# Mutating a minibinder against TsaE

The target was the tRNA threonylcarbamoyladenosine biosynthesis protein TsaE: MEIIVNTTADLSVAAQTLLNRFPKDRIFLLYGPMGAGKTTFIKYLCEQLGVKDSTSSPTFSIVNEYDSDNGLIYHFDFYRIKDEQEAFDFGYEEYFYSGAYCFIEWPEKIPNLLPEEAKEIQISIVDPDTRKISIR

The starting design was an 84-residue, three-helix minibinder: GPATPAELRAYRRALRRLFRRLVRRHGLRRGSRRYRRFKRYYARFFSAFLAAKAYQGTGNRDFARRLAARAALMRAKYLAVLAE

Modelled complex:
Amino acid sequence: MEIIVNTTADLSVAAQTLLNRFPKDRIFLLYGPMGAGKTTFIKYLCEQLGVKDSTSSPTFSIVNEYDSDNGLIYHFDFYRIKDEQEAFDFGYEEYFYSGAYCFIEWPEKIPNLLPEEAKEIQISIVDPDTRKISIR
Amino acid sequence: GPATPAELRAYRRALRRLFRRLVRRHGLRRGSRRYRRFKRYYARFFSAFLAAKAYQGTGNRDFARRLAARAALMRAKYLAVLAE
């Protein structure tokens, strides 16, 4: 599944399309280079799920928690993690296996700890004004 | 030493087959609370087991041991669900 994004309206539609296509999935891994729009897309995913609060990357805190219409949502950013043992010591399992939505930036930092059934989202820069969002 | 990519793939296949066999053998209905609890503990076992195999023999012996212990704990928990 691939979606081309040029505008913020495209991001909102993409978030709706993704969540409607994978209604039983909860763990989403966001791959892509810095500046590709991962945090921005997570903002639109959270809005689609009914989050009213302002959302931002938890790069320094590792995880942010948001209330939604259907329960808690966790936003992870592993950019600054030292190693996988830090994620293990943090207690990542209580979030990943909670049944809540988890949107995970920089999942390549914990390749051995990622859940088997996670959905992979790749955000590619096509040109300065265009992104391609691919889901596997 | 640490499991190779081919060995990790083989472990994944075996663990997926075991999941299906346990579901069938114990009559777990998809959507039931017992199925969801079993699946949750099994998924944690699955992840910890494979991670332990990836770290085995890498020189990070304490972490490898902790991963193996977590896998054993999760196995005990999913067996308890199956025994209910």

The site on TsaE was largely helical, with two aromatic residues, Phe88 and Tyr97, set among the acidic Glu84, Asp89, Glu93 and Glu116. The binder laid helices 2 and 3 across it, while Arg12 and Arg16 reached from helix 1 to the target's Glu116.

All structures and outcomes here were computational predictions, untested by experiment. In each round, a script made a mutation in the best design so far, which I'll call the template, and the variant was compared with it.

## Round 1: L67F

Leu67, on binder helix 3, rested against the target's Phe88. The predicted effect of L67F on binding was a severe impairment. The variant could not be placed reliably on TsaE, so there were no new contacts to inspect. Phenylalanine is also hydrophobic, but its larger, rigid ring may not have fitted the space beside Phe88.

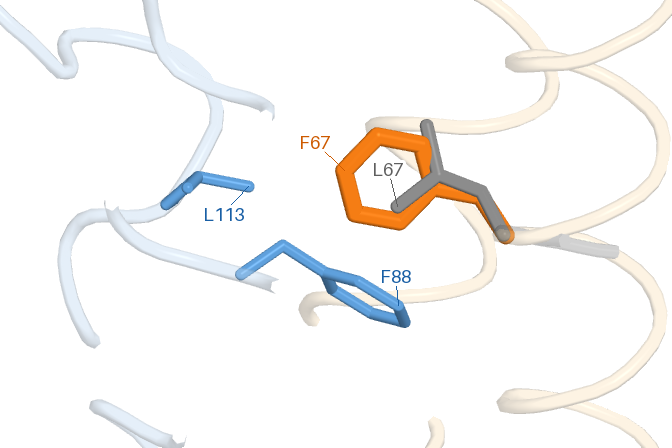
L67F overlaid near target Phe88 and Leu113, with the old side chain in gray, the new one in orange and target residues in blue. Here and below, any dashes link polar atoms that lie close in one sampled model; the text follows the consensus of the predictions, so the two can differ.

## Round 2: F63I

Phe63, one turn earlier on the same helix, lay against the target's Glu84, Gln85 and Phe88. Put simply, F63I was predicted to make the binder stick far less tightly. No dependable binding arrangement emerged. A shorter, branched isoleucine probably could not cover the stretch of target helix that the flat ring had spanned.

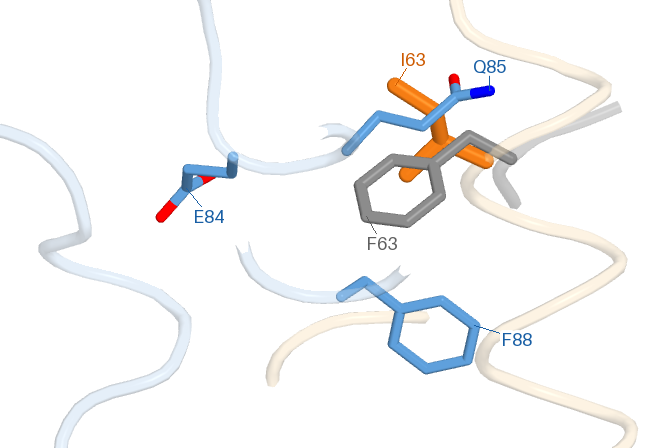
F63I overlaid beside target Glu84, Gln85 and Phe88.

## Round 3: Y55H

Tyr55, on binder helix 2, hydrogen-bonded to the target's Glu84 and leaned on both Glu84 and Asn112. In the Y55H variant, the modelled hold on the target was much weaker, and the binder's position became uncertain. Histidine can donate a hydrogen bond too, but it is shorter and may have failed to reach the carboxylate.

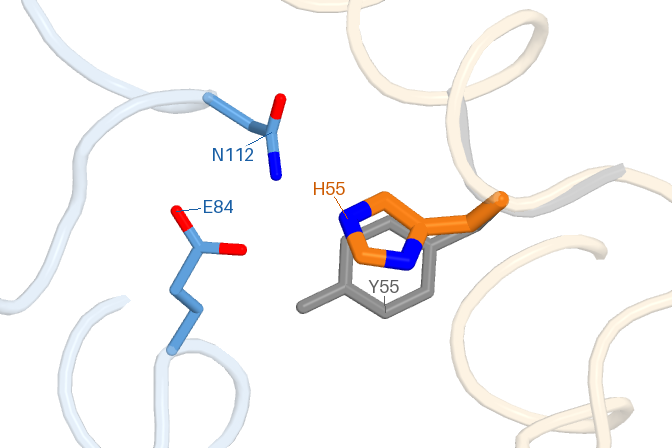
Y55H overlaid beside target Glu84 and Asn112.

## Round 4: R70M

Arg70, on binder helix 3, lay along the target's Phe88 and Glu93 and formed a salt bridge with the latter. With R70M, predicted affinity fell steeply, and no trustworthy complex was found. Methionine offers a long, flexible chain without the charge, which suggested that packing alone was insufficient next to Glu93.

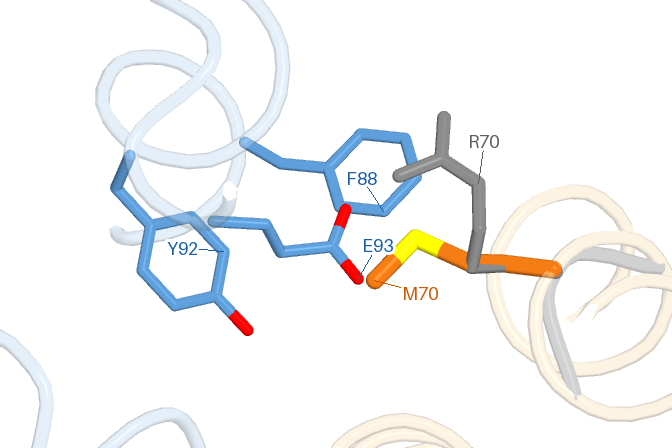
R70M overlaid near target Phe88, Tyr92 and Glu93.

## Round 5: S47V

Ser47, on binder helix 2, only grazed the target's Tyr92, Tyr97, Asn112 and Leu113. For S47V, the prediction was improved binding. The valine settled against Leu113, probably because its methyl groups filled a loosely packed, fairly hydrophobic spot better than a small hydroxyl had. This variant replaced the starting design as the template.

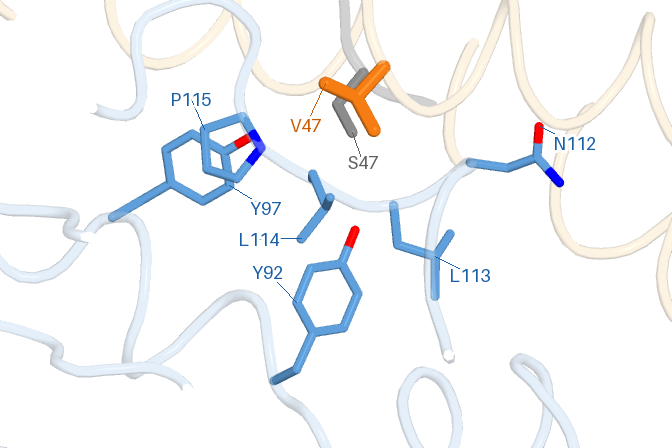
S47V among target Tyr92, Tyr97, Asn112, Leu113, Leu114 and Pro115.

## Round 6: R66F

Arg66, on binder helix 3, touched the target's Phe88 and formed a salt bridge with Asp89. In short, R66F left the binder sticking much less tightly in the prediction. It docked differently, with Phe66 against the target's Ser61, Ile62, Val63 and Phe90. The lost charge pair may have helped fix the original orientation, and the new hydrophobic contacts apparently did not compensate.

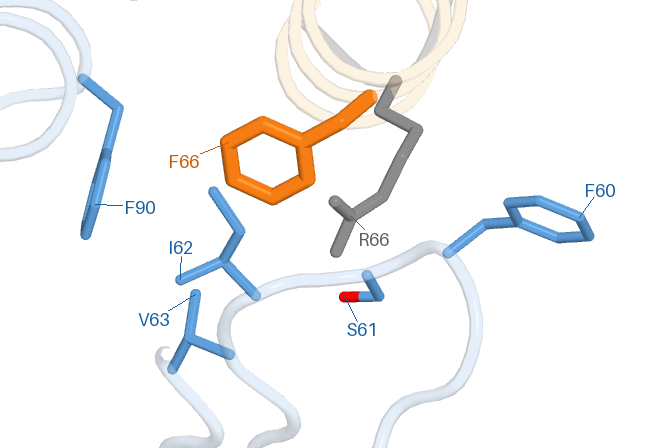
R66F overlaid near target Phe60, Ser61, Ile62, Val63 and Phe90.

## Round 7: A48L

Ala48, on binder helix 2, had no consistent contact with TsaE. In the A48L variant, the computed hold was weaker.

Leu48 reached the target's Phe88 and Glu93, but the binder shifted. Its Arg40 gained packing and a backbone hydrogen bond with target Ser98, and its Arg44 met target Glu94. Meanwhile, binder Arg12, Lys39 and Arg44 lost their salt bridges to Glu116, Glu117 and Glu93, respectively. The extra bulk likely pushed the binder out of register with those acidic partners.

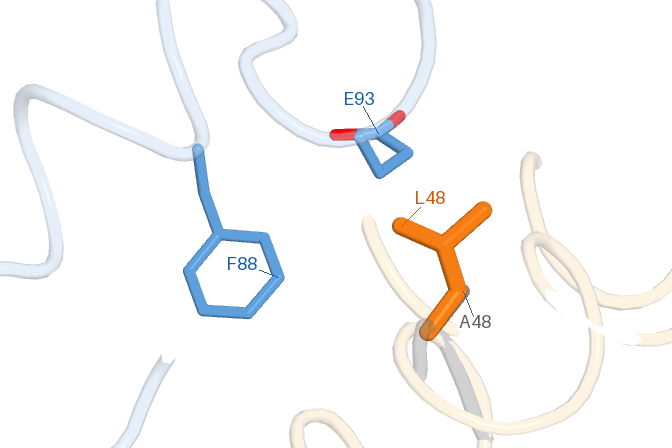
A48L overlaid beside target Phe88 and Glu93.

## Round 8: R40N

In the template, Arg40 on helix 2 rested on the target's Tyr97, without the backbone hydrogen bond it had made in the starting design. With R40N, predicted affinity rose. Asn40 hydrogen-bonded to the Tyr97 backbone, although binder Arg66 lost its packing against target Phe88. A short amide may have held that bond at less cost in flexibility than a long arginine. The template now carried S47V and R40N.

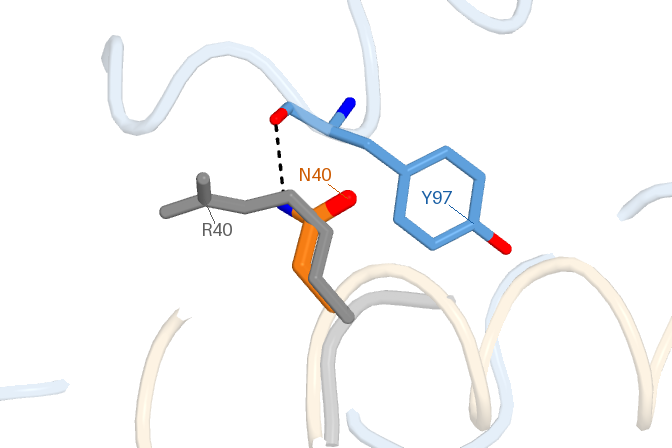
R40N next to target Tyr97.

## Round 9: A83R

Ala83, at the end of binder helix 3, made no lasting contact with the target. A83R came out as a probable wash for binding. The arginine found no partner either, so its charge was presumably too far from the acidic site to help.

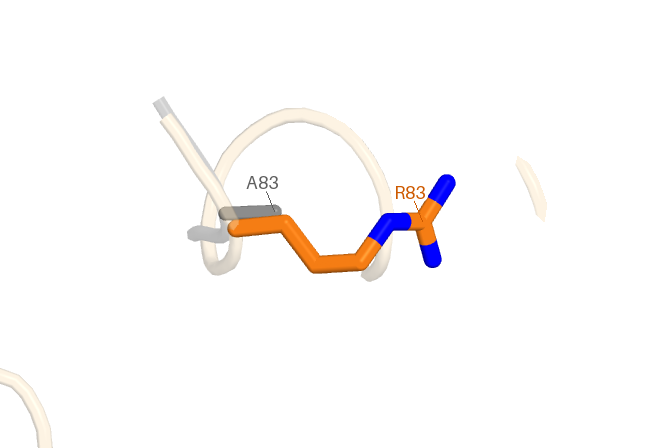
A83R, with no target residue near enough to draw.

## Round 10: A43S

Ala43, on binder helix 2, just brushed the target's Tyr97. Put simply, the A43S binder was expected to stick about as before. Serine made the same glancing contact, and its hydroxyl seemed to add nothing useful. The template kept alanine.

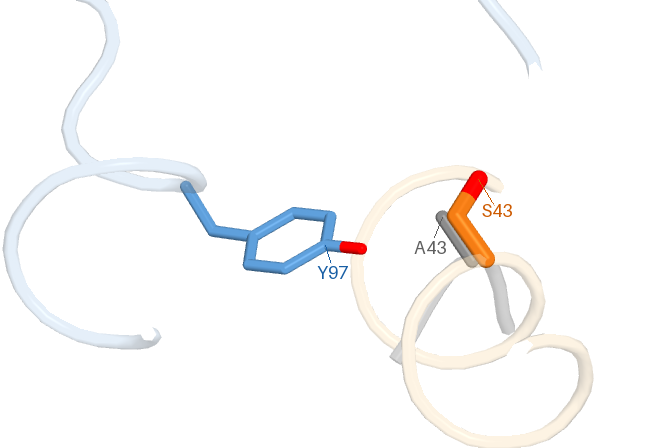
A43S next to target Tyr97.

## Round 11: A52S

Ala52, also on binder helix 2, had no regular partner on TsaE. In the A52S variant, the modelled hold was essentially unchanged. Ser52 likewise stayed out of the interface, where so small a change was probably easy to absorb. It was not carried forward.

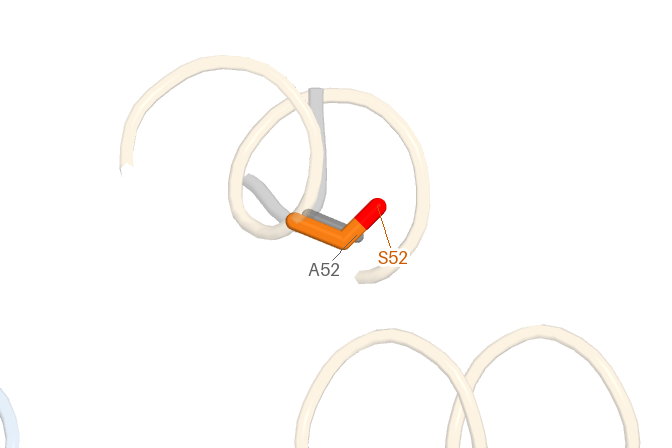
A52S, with no target residue within drawing range.

## Round 12: K53L

Lys53, the next binder residue, did not engage the target consistently. With K53L, computed affinity held about steady, and the template stayed as it was. Leu53 found no hydrophobic partner on TsaE. Binder Arg66 regained its packing against target Phe88, to no evident benefit.

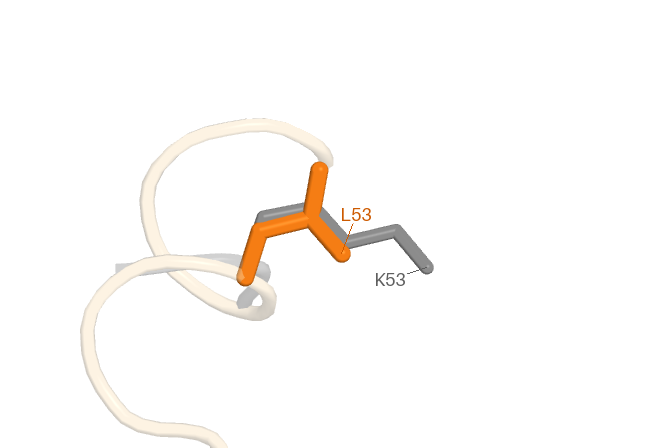
K53L, with no target residue close enough to show.

## Round 13: L18E

Leu18, on binder helix 1, had no stable target contact. The prediction for L18E was a wash, so it was not kept. Glu18 stayed clear of TsaE, and binder Arg66 again touched target Phe88. The new negative charge was probably too distant to be repelled by the site.

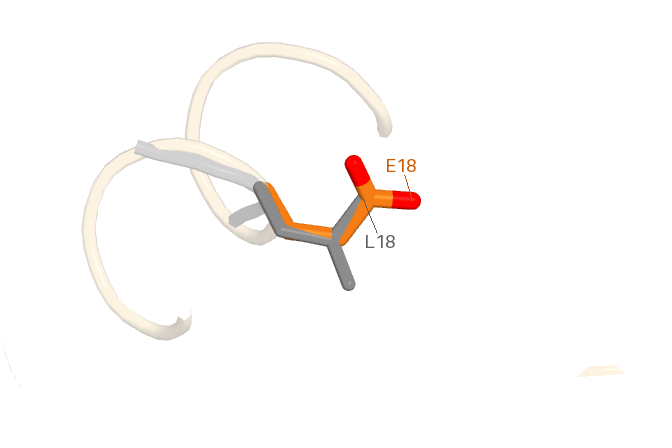
L18E, with no target residue near enough to appear.

## Round 14: K77R

Lys77, on binder helix 3, lay outside the interface. In plain terms, K77R was predicted to leave the binder sticking much as it had. Arg77 gained no lasting contact, as seemed reasonable for a charge-preserving swap away from the target, and lysine stayed in the template.

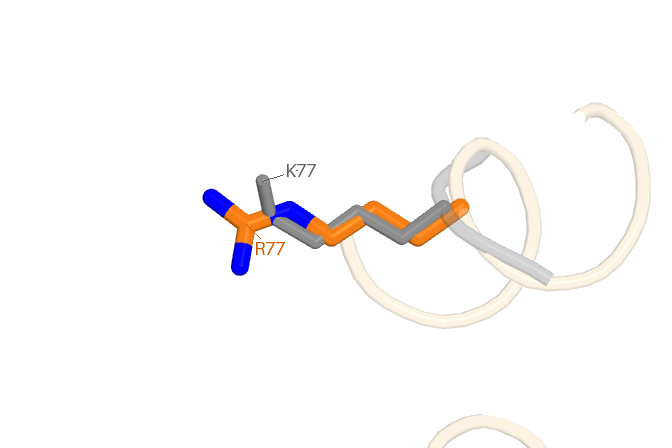
K77R, with no target residue close enough to draw.

## Round 15: R66L

In the current template, Arg66 on helix 3 held only its salt bridge to the target's Asp89. In the R66L variant, the predicted hold was far weaker. The binder took up a different position, with Leu66 against target Ser61, Ile62 and Phe90. Aromatic and aliphatic replacements had now behaved alike, which pointed to the loss of charge more than to side-chain shape.

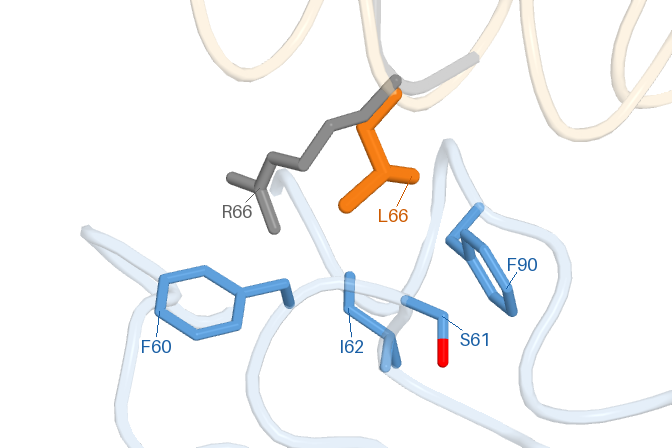
R66L overlaid near target Phe60, Ser61, Ile62 and Phe90.

## Round 16: A51R

Ala51, on binder helix 2, sat against the target's Asn112. With A51R, modelled affinity dropped sharply, and no reliable placement was found. Although the site was acidic overall, a spot that suited a methyl group probably had no room for arginine.

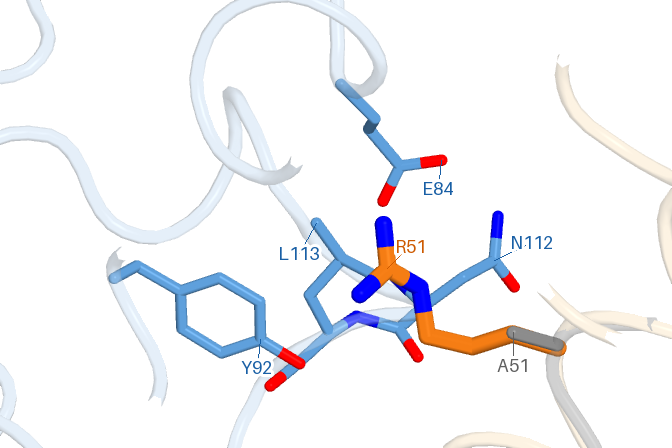
A51R overlaid among target Glu84, Tyr92, Asn112 and Leu113.

## Round 17: A51M

A51M replaced the same alanine, still against target Asn112, with a long but uncharged side chain. The predicted effect on binding was a large impairment.

Met51 lay against target Leu113, while binder Tyr55 lost both its hydrogen bond and its packing with Glu84. Binder Asn40 traded its backbone hydrogen bond to Tyr97 for simple packing. Binder Ala43 also settled on Tyr97, and Arg12 hydrogen-bonded to target Asn112. Taken with A51R, this suggested that bulk at position 51 disturbed the surrounding fit regardless of charge.

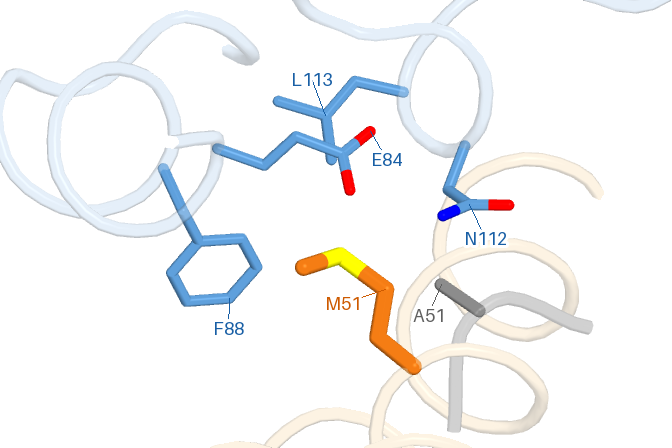
A51M among target Glu84, Phe88, Asn112 and Leu113.

## Round 18: R12K

Arg12, on binder helix 1, formed a salt bridge with the target's Glu116. Put simply, the R12K binder was predicted to stick about as tightly, and the mutation was not adopted. Lys12 did not maintain the bridge, while binder Arg66 regained contact with target Phe88. The bridge appeared dispensable, perhaps because binder Arg16 also paired with Glu116.

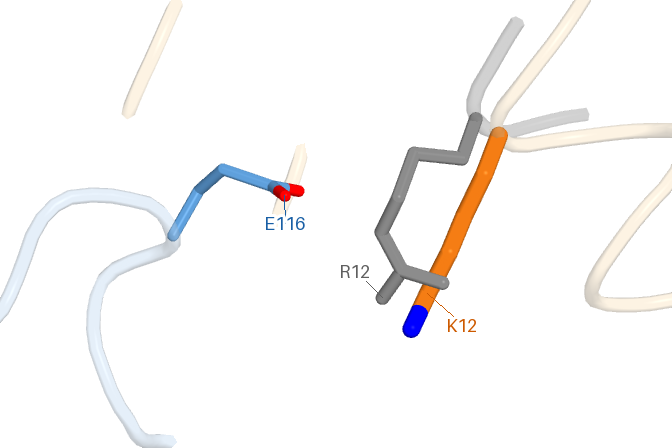
R12K next to target Glu116.

## The resulting design and what TsaE wants

The best design carried S47V and R40N. It had a confidently modelled interface and was predicted to bind far better than the starting design.

Its sequence was: GPATPAELRAYRRALRRLFRRLVRRHGLRRGSRRYRRFKNYYARFFVAFLAAKAYQGTGNRDFARRLAARAALMRAKYLAVLAE

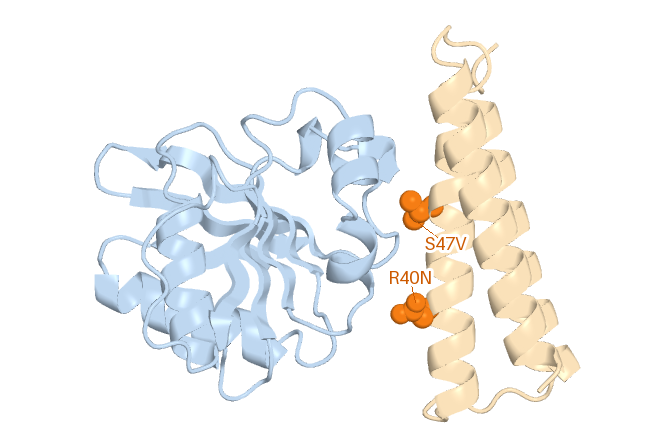
The whole final complex, with TsaE in pale blue, the binder in pale orange and the mutated Asn40 and Val47 side chains as orange spheres.

The predictions favored a closely fitted hydrophobic center, with the binder's aromatic Phe63 and aliphatic Leu67 on target Phe88, and a compact Val47 on target Leu113. Around it, they favored hydrogen-bonding groups of suitable reach: a long Tyr55 for target Glu84 and a short Asn40 for the backbone of target Tyr97.

They also favored positive charge where it met a carboxylate, especially binder Arg66 at Asp89 and Arg70 at Glu93. Binder Arg16, Lys39 and Arg44 made further salt bridges, Phe46 rested on target Glu116, and Asn60 hydrogen-bonded to target Gln85, but none of these was mutated, so their importance remained untested.

The changes to avoid, by these predictions, were hydrophobic replacements at binder positions 66 and 70, added bulk at Ala48 or Ala51, and even the similar-looking swaps tried at 55, 63 and 67. Mutations away from the interface made little difference, and new contacts did not pay when they came with a displaced binder.